# A minibinder on the β-sheet of an NTF2-family protein

The binder covers the outer face of a β-sheet in its target, a nuclear transport factor 2 family protein from Pseudomonadota. Isoleucine, leucine and valine line this face, with arginines to one side and a strand edge to the other. The 84-residue binder lays two helices across the sheet and a short strand beside the edge.

Target sequence: MSLSQIVRGIYEAFGRRDVGHILGRLAPDVRWEQPAQSVDAPWLASRTGRAAVGEFFASLGALDFRQFQVTAVIEGGNIVIALVDVEFVVKANGRTVVDQDEVHIWRFDDAGLVTQFRHRLDTHKHALAVA

Starting binder: HDEDDDEDEDDEEERKRRLKRRIAALLKDFLNAWNEFEEGDLSEDEFDAEADDIERELVYYAKKLVKLNGGDVDFVLFDEEEDA

Nothing here is measured: the structures are predicted, and each outcome is a model's assessment of the interface. Every variant is built on and compared with the template, the leading design at that point. Swaps are always in the binder.

## The helices and the sheet face

The first swap is I23K, in helix 1, where the isoleucine rests against target I74. The variant comes out behind in the prediction. The lysine still reaches target I74, but the binder shifts: its F78 leaves the target's G76–G77 turn, and its strand picks up target Q69 and V70. A charge is probably unwelcome beside this greasy side chain.

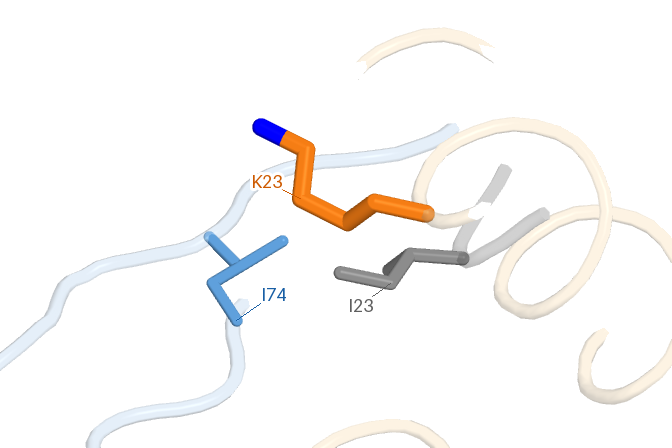
I23K beside target I74, with the old side chain gray, the new one orange and target residues blue. Only one of the repeated predictions is pictured each time, with dashes for its possible hydrogen bonds; a bond that most other predictions lack is treated as absent in the text.

K63M, in helix 2, replaces a lysine that forms a salt bridge with target D101. The ranking holds steady. Methionine lies against target L83 and D101, so nonpolar contact may make up for the lost ion pair.

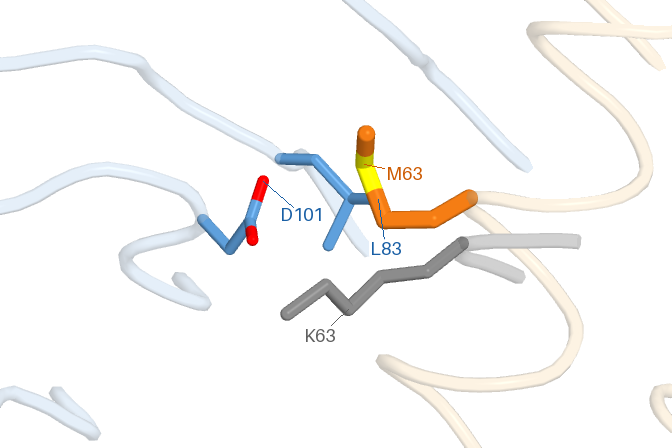
K63M with target L83 and D101.

On the binder's strand, V76N changes a valine that only grazes target E75. The prediction is essentially unchanged. Asparagine sits more fully against that glutamate, to no evident benefit.

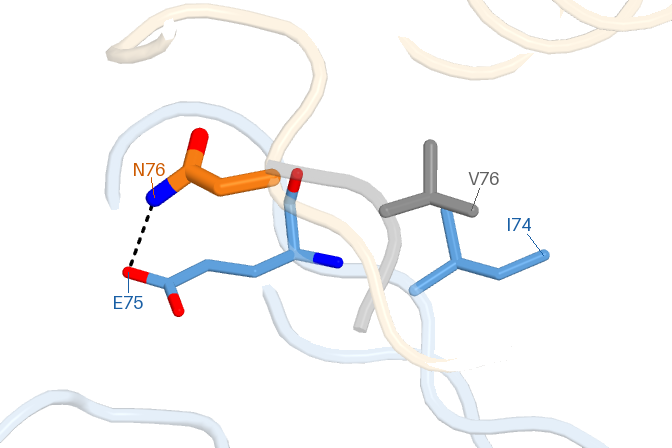
V76N with target I74 and E75.

The next variant combines N35W, E55V and V76L. Binder N35 hydrogen-bonds to target R107, E55 lies over target I105 and pairs with R118 and R120, and V76 skims target E75. It ranks level with the template. Tryptophan finds no lasting partner, valine 55 meets target V103, and leucine leans on target E75. Those polar links appear dispensable, at least with new packing in their place.

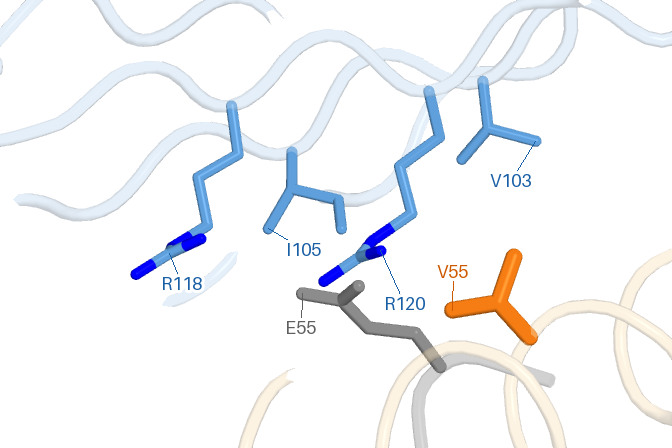
E55V among target V103, I105, R118 and R120.

I23F, F30K and L31A all alter helix 1, whose original residues touch target I74, I79 with I105, and I79, respectively. The modelled interface deteriorates. Phenylalanine 23 adds target I81, but lysine 30 keeps only target I79 and alanine 31 loses its contact. Uncovering the nonpolar patch is a likely cause, though the swaps cannot be separated.

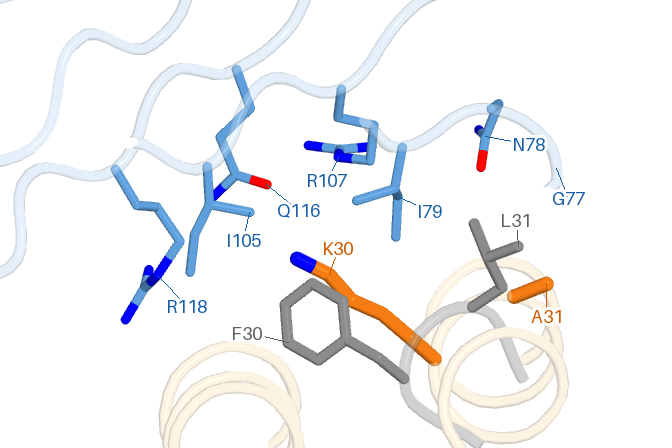
F30K and L31A near target I79, I105 and R107.

N35H, E55Y and A62S again replace the partners of the target's arginines, along with an alanine against target L83. The result is a tie in silico. Histidine makes no stable contact, serine brushes target I74 and L83, and tyrosine covers target V103, I105 and R120. As with valine, packing at 55 seems able to substitute for salt bridges.

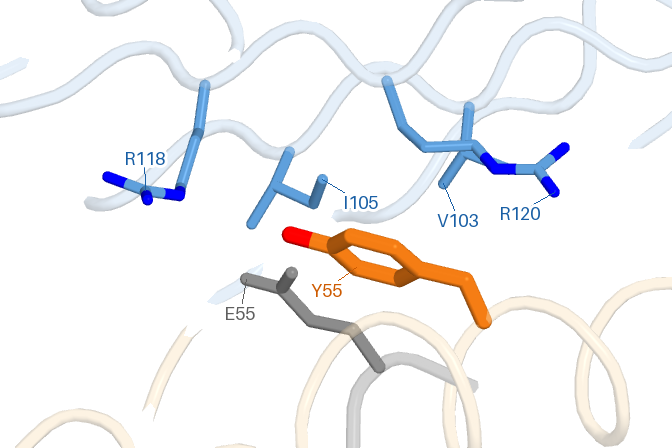
E55Y with target V103, I105, R118 and R120.

## The strand edge and the tail

D74E lengthens an aspartate at the fringe of target R8 and V73, while E82A changes a tail residue with no regular partner. Neither gain nor loss is predicted. The glutamate forms a salt bridge with target R8, and the alanine stays free. An exposed ion pair competes with water, which may be why it adds so little.

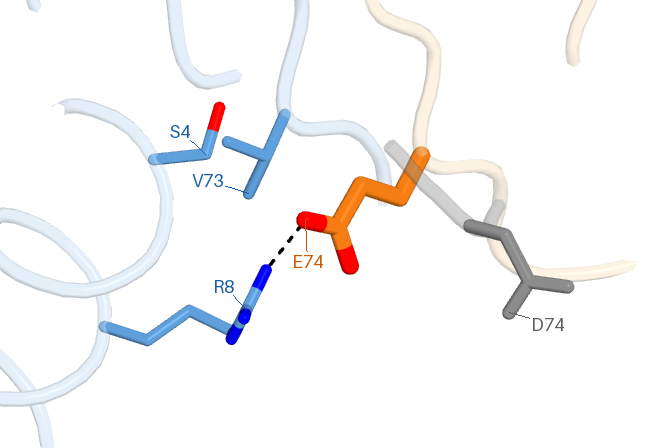
D74E near target S4, R8 and V73.

F78I replaces the ring lying on target G76 and G77. The variant ranks about the same. Isoleucine loses the turn while small contacts rearrange elsewhere, suggesting that the ring is not essential.

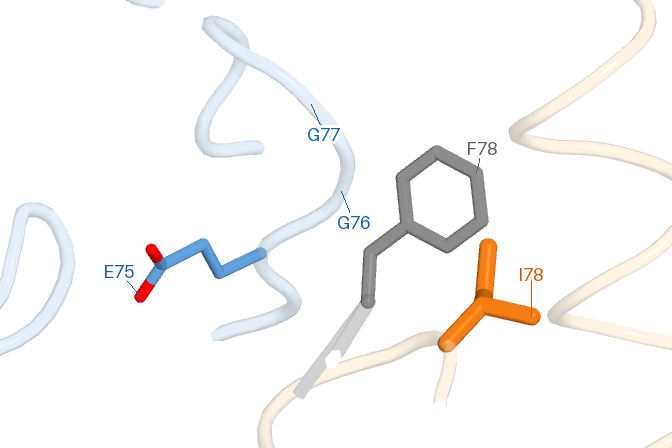
F78I beside target E75, G76 and G77.

F75V swaps a phenylalanine in marginal contact with target S4 and V73. This variant is expected to be a stronger binder and becomes the template. Valine touches target I74, and its backbone hydrogen-bonds to target V73 and E75, extending the sheet across the interface. Shedding the bulky ring probably lets the strands close up.

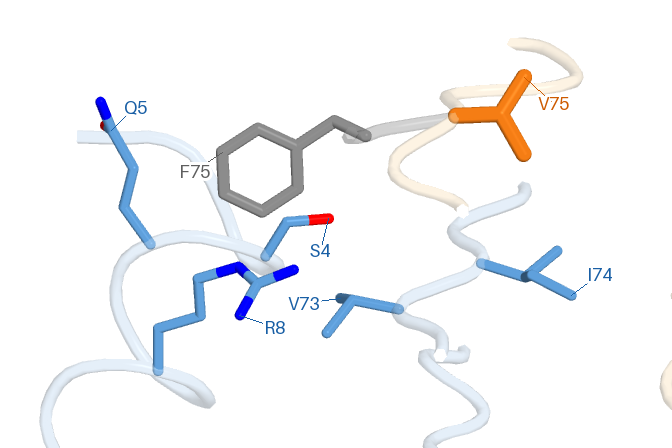
F75V with target S4, Q5, R8, V73 and I74.

D48E and F78N follow. Binder D48 here pairs with target R31, close to the like-charged E33, and F78 lies on the glycine turn with a backbone bond to target G77. The ranking hardly moves. Glutamate switches to target R118, and asparagine only skims target G77. One salt bridge seems as good as the other, and the ring again looks expendable.

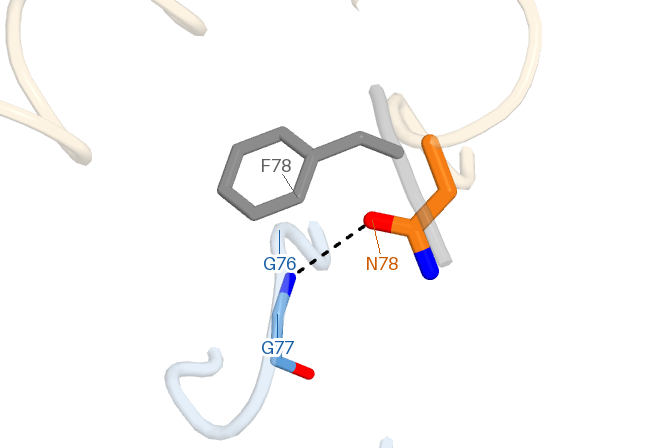
F78N at target G76 and G77.

## The helices and the charged border

E55R reverses the charge facing target R118 and R120, and K63L replaces a lysine lying against target D101. The pair underperforms in silico. Arginine 55 touches target V103 and R120 without the salt bridges, and leucine moves to target L83. Since uncharged residues are tolerated at both positions, repulsion from the target's arginines is the likelier cause.

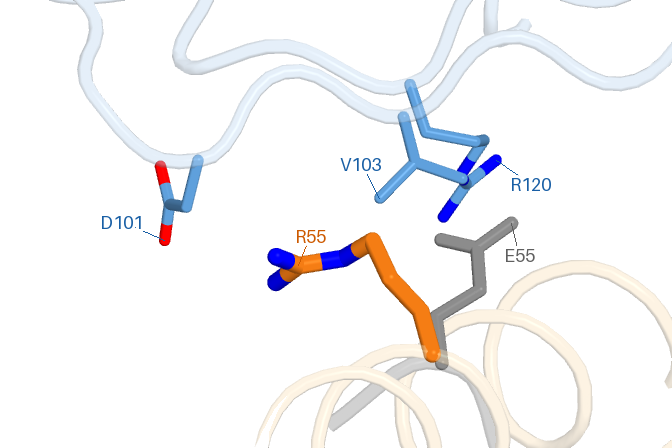
E55R with target D101, V103 and R120, the old binder overlaid on the new pose.

L31V, D52N and D72N change binder residues that touch target I79, pair with target R120 and rest on target T71, respectively. The prediction stays flat. Valine and asparagine 72 keep their neighbours, while asparagine 52 hydrogen-bonds to target R118. These conservative swaps appear to preserve enough of the original chemistry.

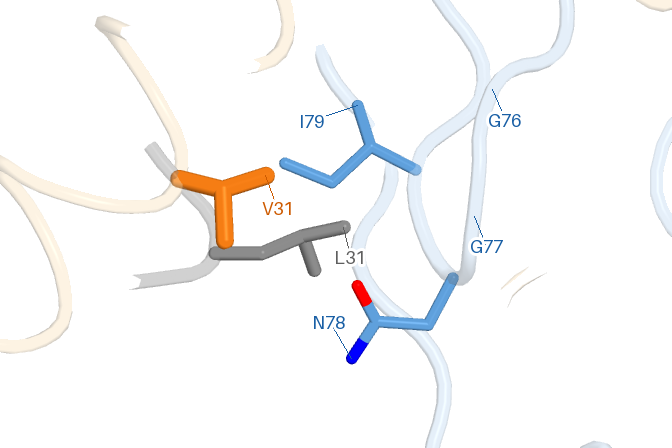
L31V with target G76, G77, N78 and I79.

## The nonpolar centre and its rim

I23L, L27I and A62L come together. In the template, I23 just reaches target I74, L27 contacts target I79 and I81, and A62 meets target L83. The modelled interface improves, and all three swaps are carried forward. Leucine 23 remains peripheral, isoleucine 27 touches target I74, G76 and I81, and leucine 62 spans target I74 and L83. Binder W34 also settles onto target I79 and I105 and hydrogen-bonds to Q116. Fuller nonpolar packing plausibly explains the gain, though no single swap can claim it.

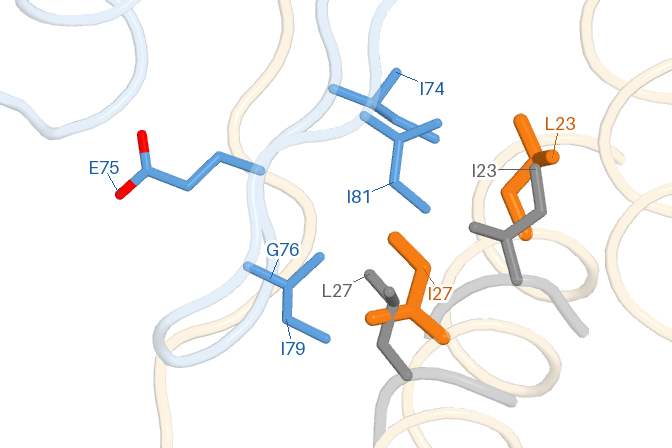
L27I and I23L with target I74, E75, G76, I79 and I81.

Next are E38K, D74S and V75I. Binder E38 pairs with target R31 and R107 and hydrogen-bonds to Q116, D74 pairs with target R8, and V75 bonds to the strand edge while touching target I74. The variant keeps pace with the template in the prediction. Lysine sits near the like-charged target R107 and serine gives up its salt bridge, but isoleucine retains the backbone bonds. These rim charges apparently matter little.

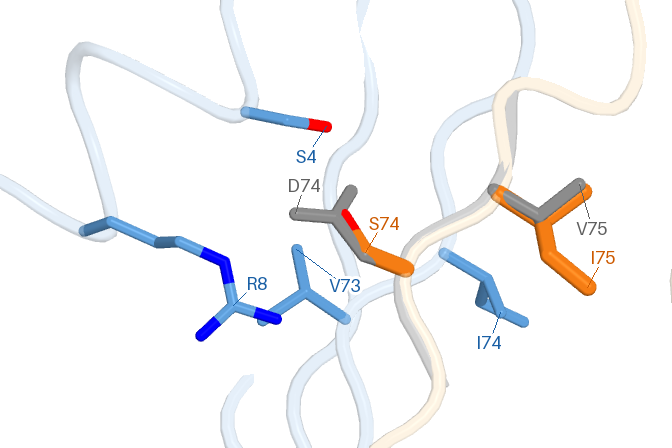
V75I and D74S near target S4, R8, V73 and I74.

L23I restores the isoleucine at a position grazing target I74, and F47E replaces a ring lying against target R118. A weaker binder is predicted. Residue 23 makes the same faint contact, glutamate forms a salt bridge with target R118, and binder W34 slips off target I79. The ring may support packing that an ion pair cannot, although the reversion could contribute.

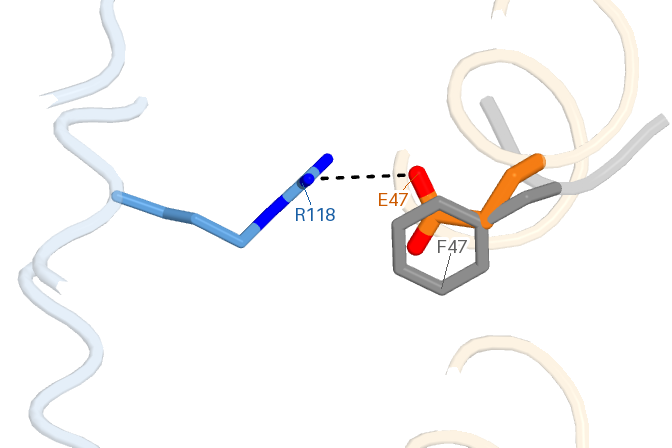
F47E beside target R118.

E38L, L62E and F78R replace the partner of target R31, R107 and Q116, the leucine over target I74 and L83, and the ring on the glycine turn. The variant ranks far lower. Residues 38 and 78 lose their contacts, while glutamate 62 hydrogen-bonds to target T71 and lies against A72 and L83. Other swaps at 38 and 78 are tolerated, as is neutral serine at 62, so burying a charge on this nonpolar patch is the leading suspect.

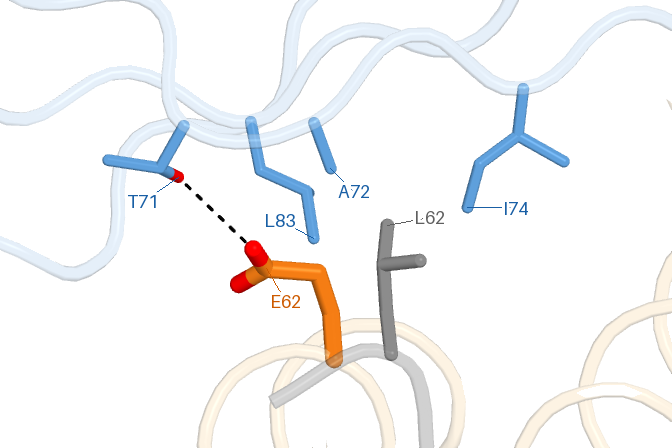
L62E among target T71, A72, I74 and L83.

D48Q changes an aspartate now only loosely near target R118, and V75E replaces the valine that pairs with the strand edge and touches target I74. The variant comes out ahead in the prediction and becomes the template. Glutamine hydrogen-bonds to target R118, and glutamate keeps the backbone bonds to target V73 and E75 while losing I74. Binder I27 and V59 also gain target I79 and V103, respectively. Credit cannot be divided, but the strand pairing evidently does not need a nonpolar side chain at 75.

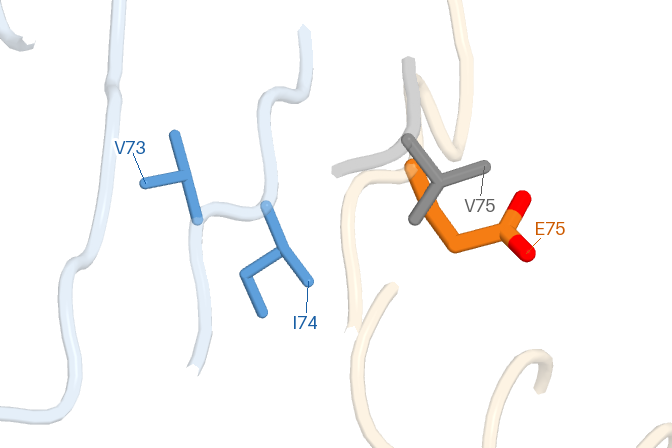
V75E beside target V73 and I74.

## What the target wants

The best design overall carries I23L, L27I, D48Q, A62L and F75E, the last by way of valine. It ranks far above the start, with a confidently predicted interface.

Final binder: HDEDDDEDEDDEEERKRRLKRRLAALIKDFLNAWNEFEEGDLSEDEFQAEADDIERELVYYLKKLVKLNGGDVDEVLFDEEEDA

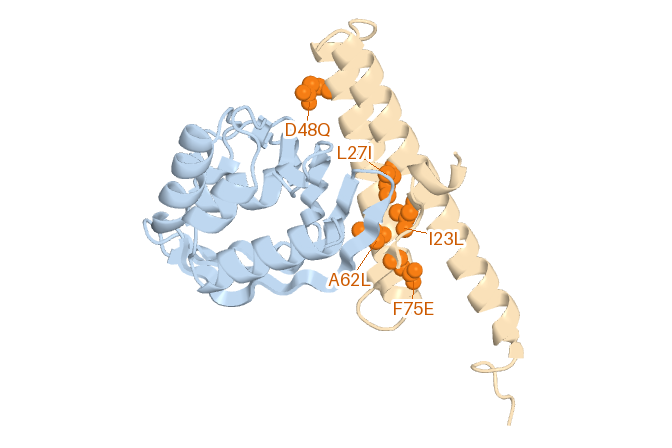
The final complex, with the target pale blue, the binder pale orange and side chains that differ from the start as orange spheres.

The predictions favor nonpolar cover over target I74, I79, I81, L83 and I105. Aliphatic residues at binder positions 23, 27, 31 and 62 supply it, together with the rings of F30 and W34, and F47 seems worth keeping beside target R118. Along the edge, they favor backbone pairing with target T71, V73 and E75, which valine, isoleucine or glutamate at binder position 75 supports better than phenylalanine.

Near target R118 and R120, glutamine at binder position 48 and an acidic or uncharged residue at 55 fit the predictions. Binder positions 35, 63, 74, 76 and 78 are permissive, and extra rim salt bridges bring little. Avoid charge in the nonpolar centre, at 23 and probably at 30 and 62, and be wary of a positive residue at 55 facing the target's arginines.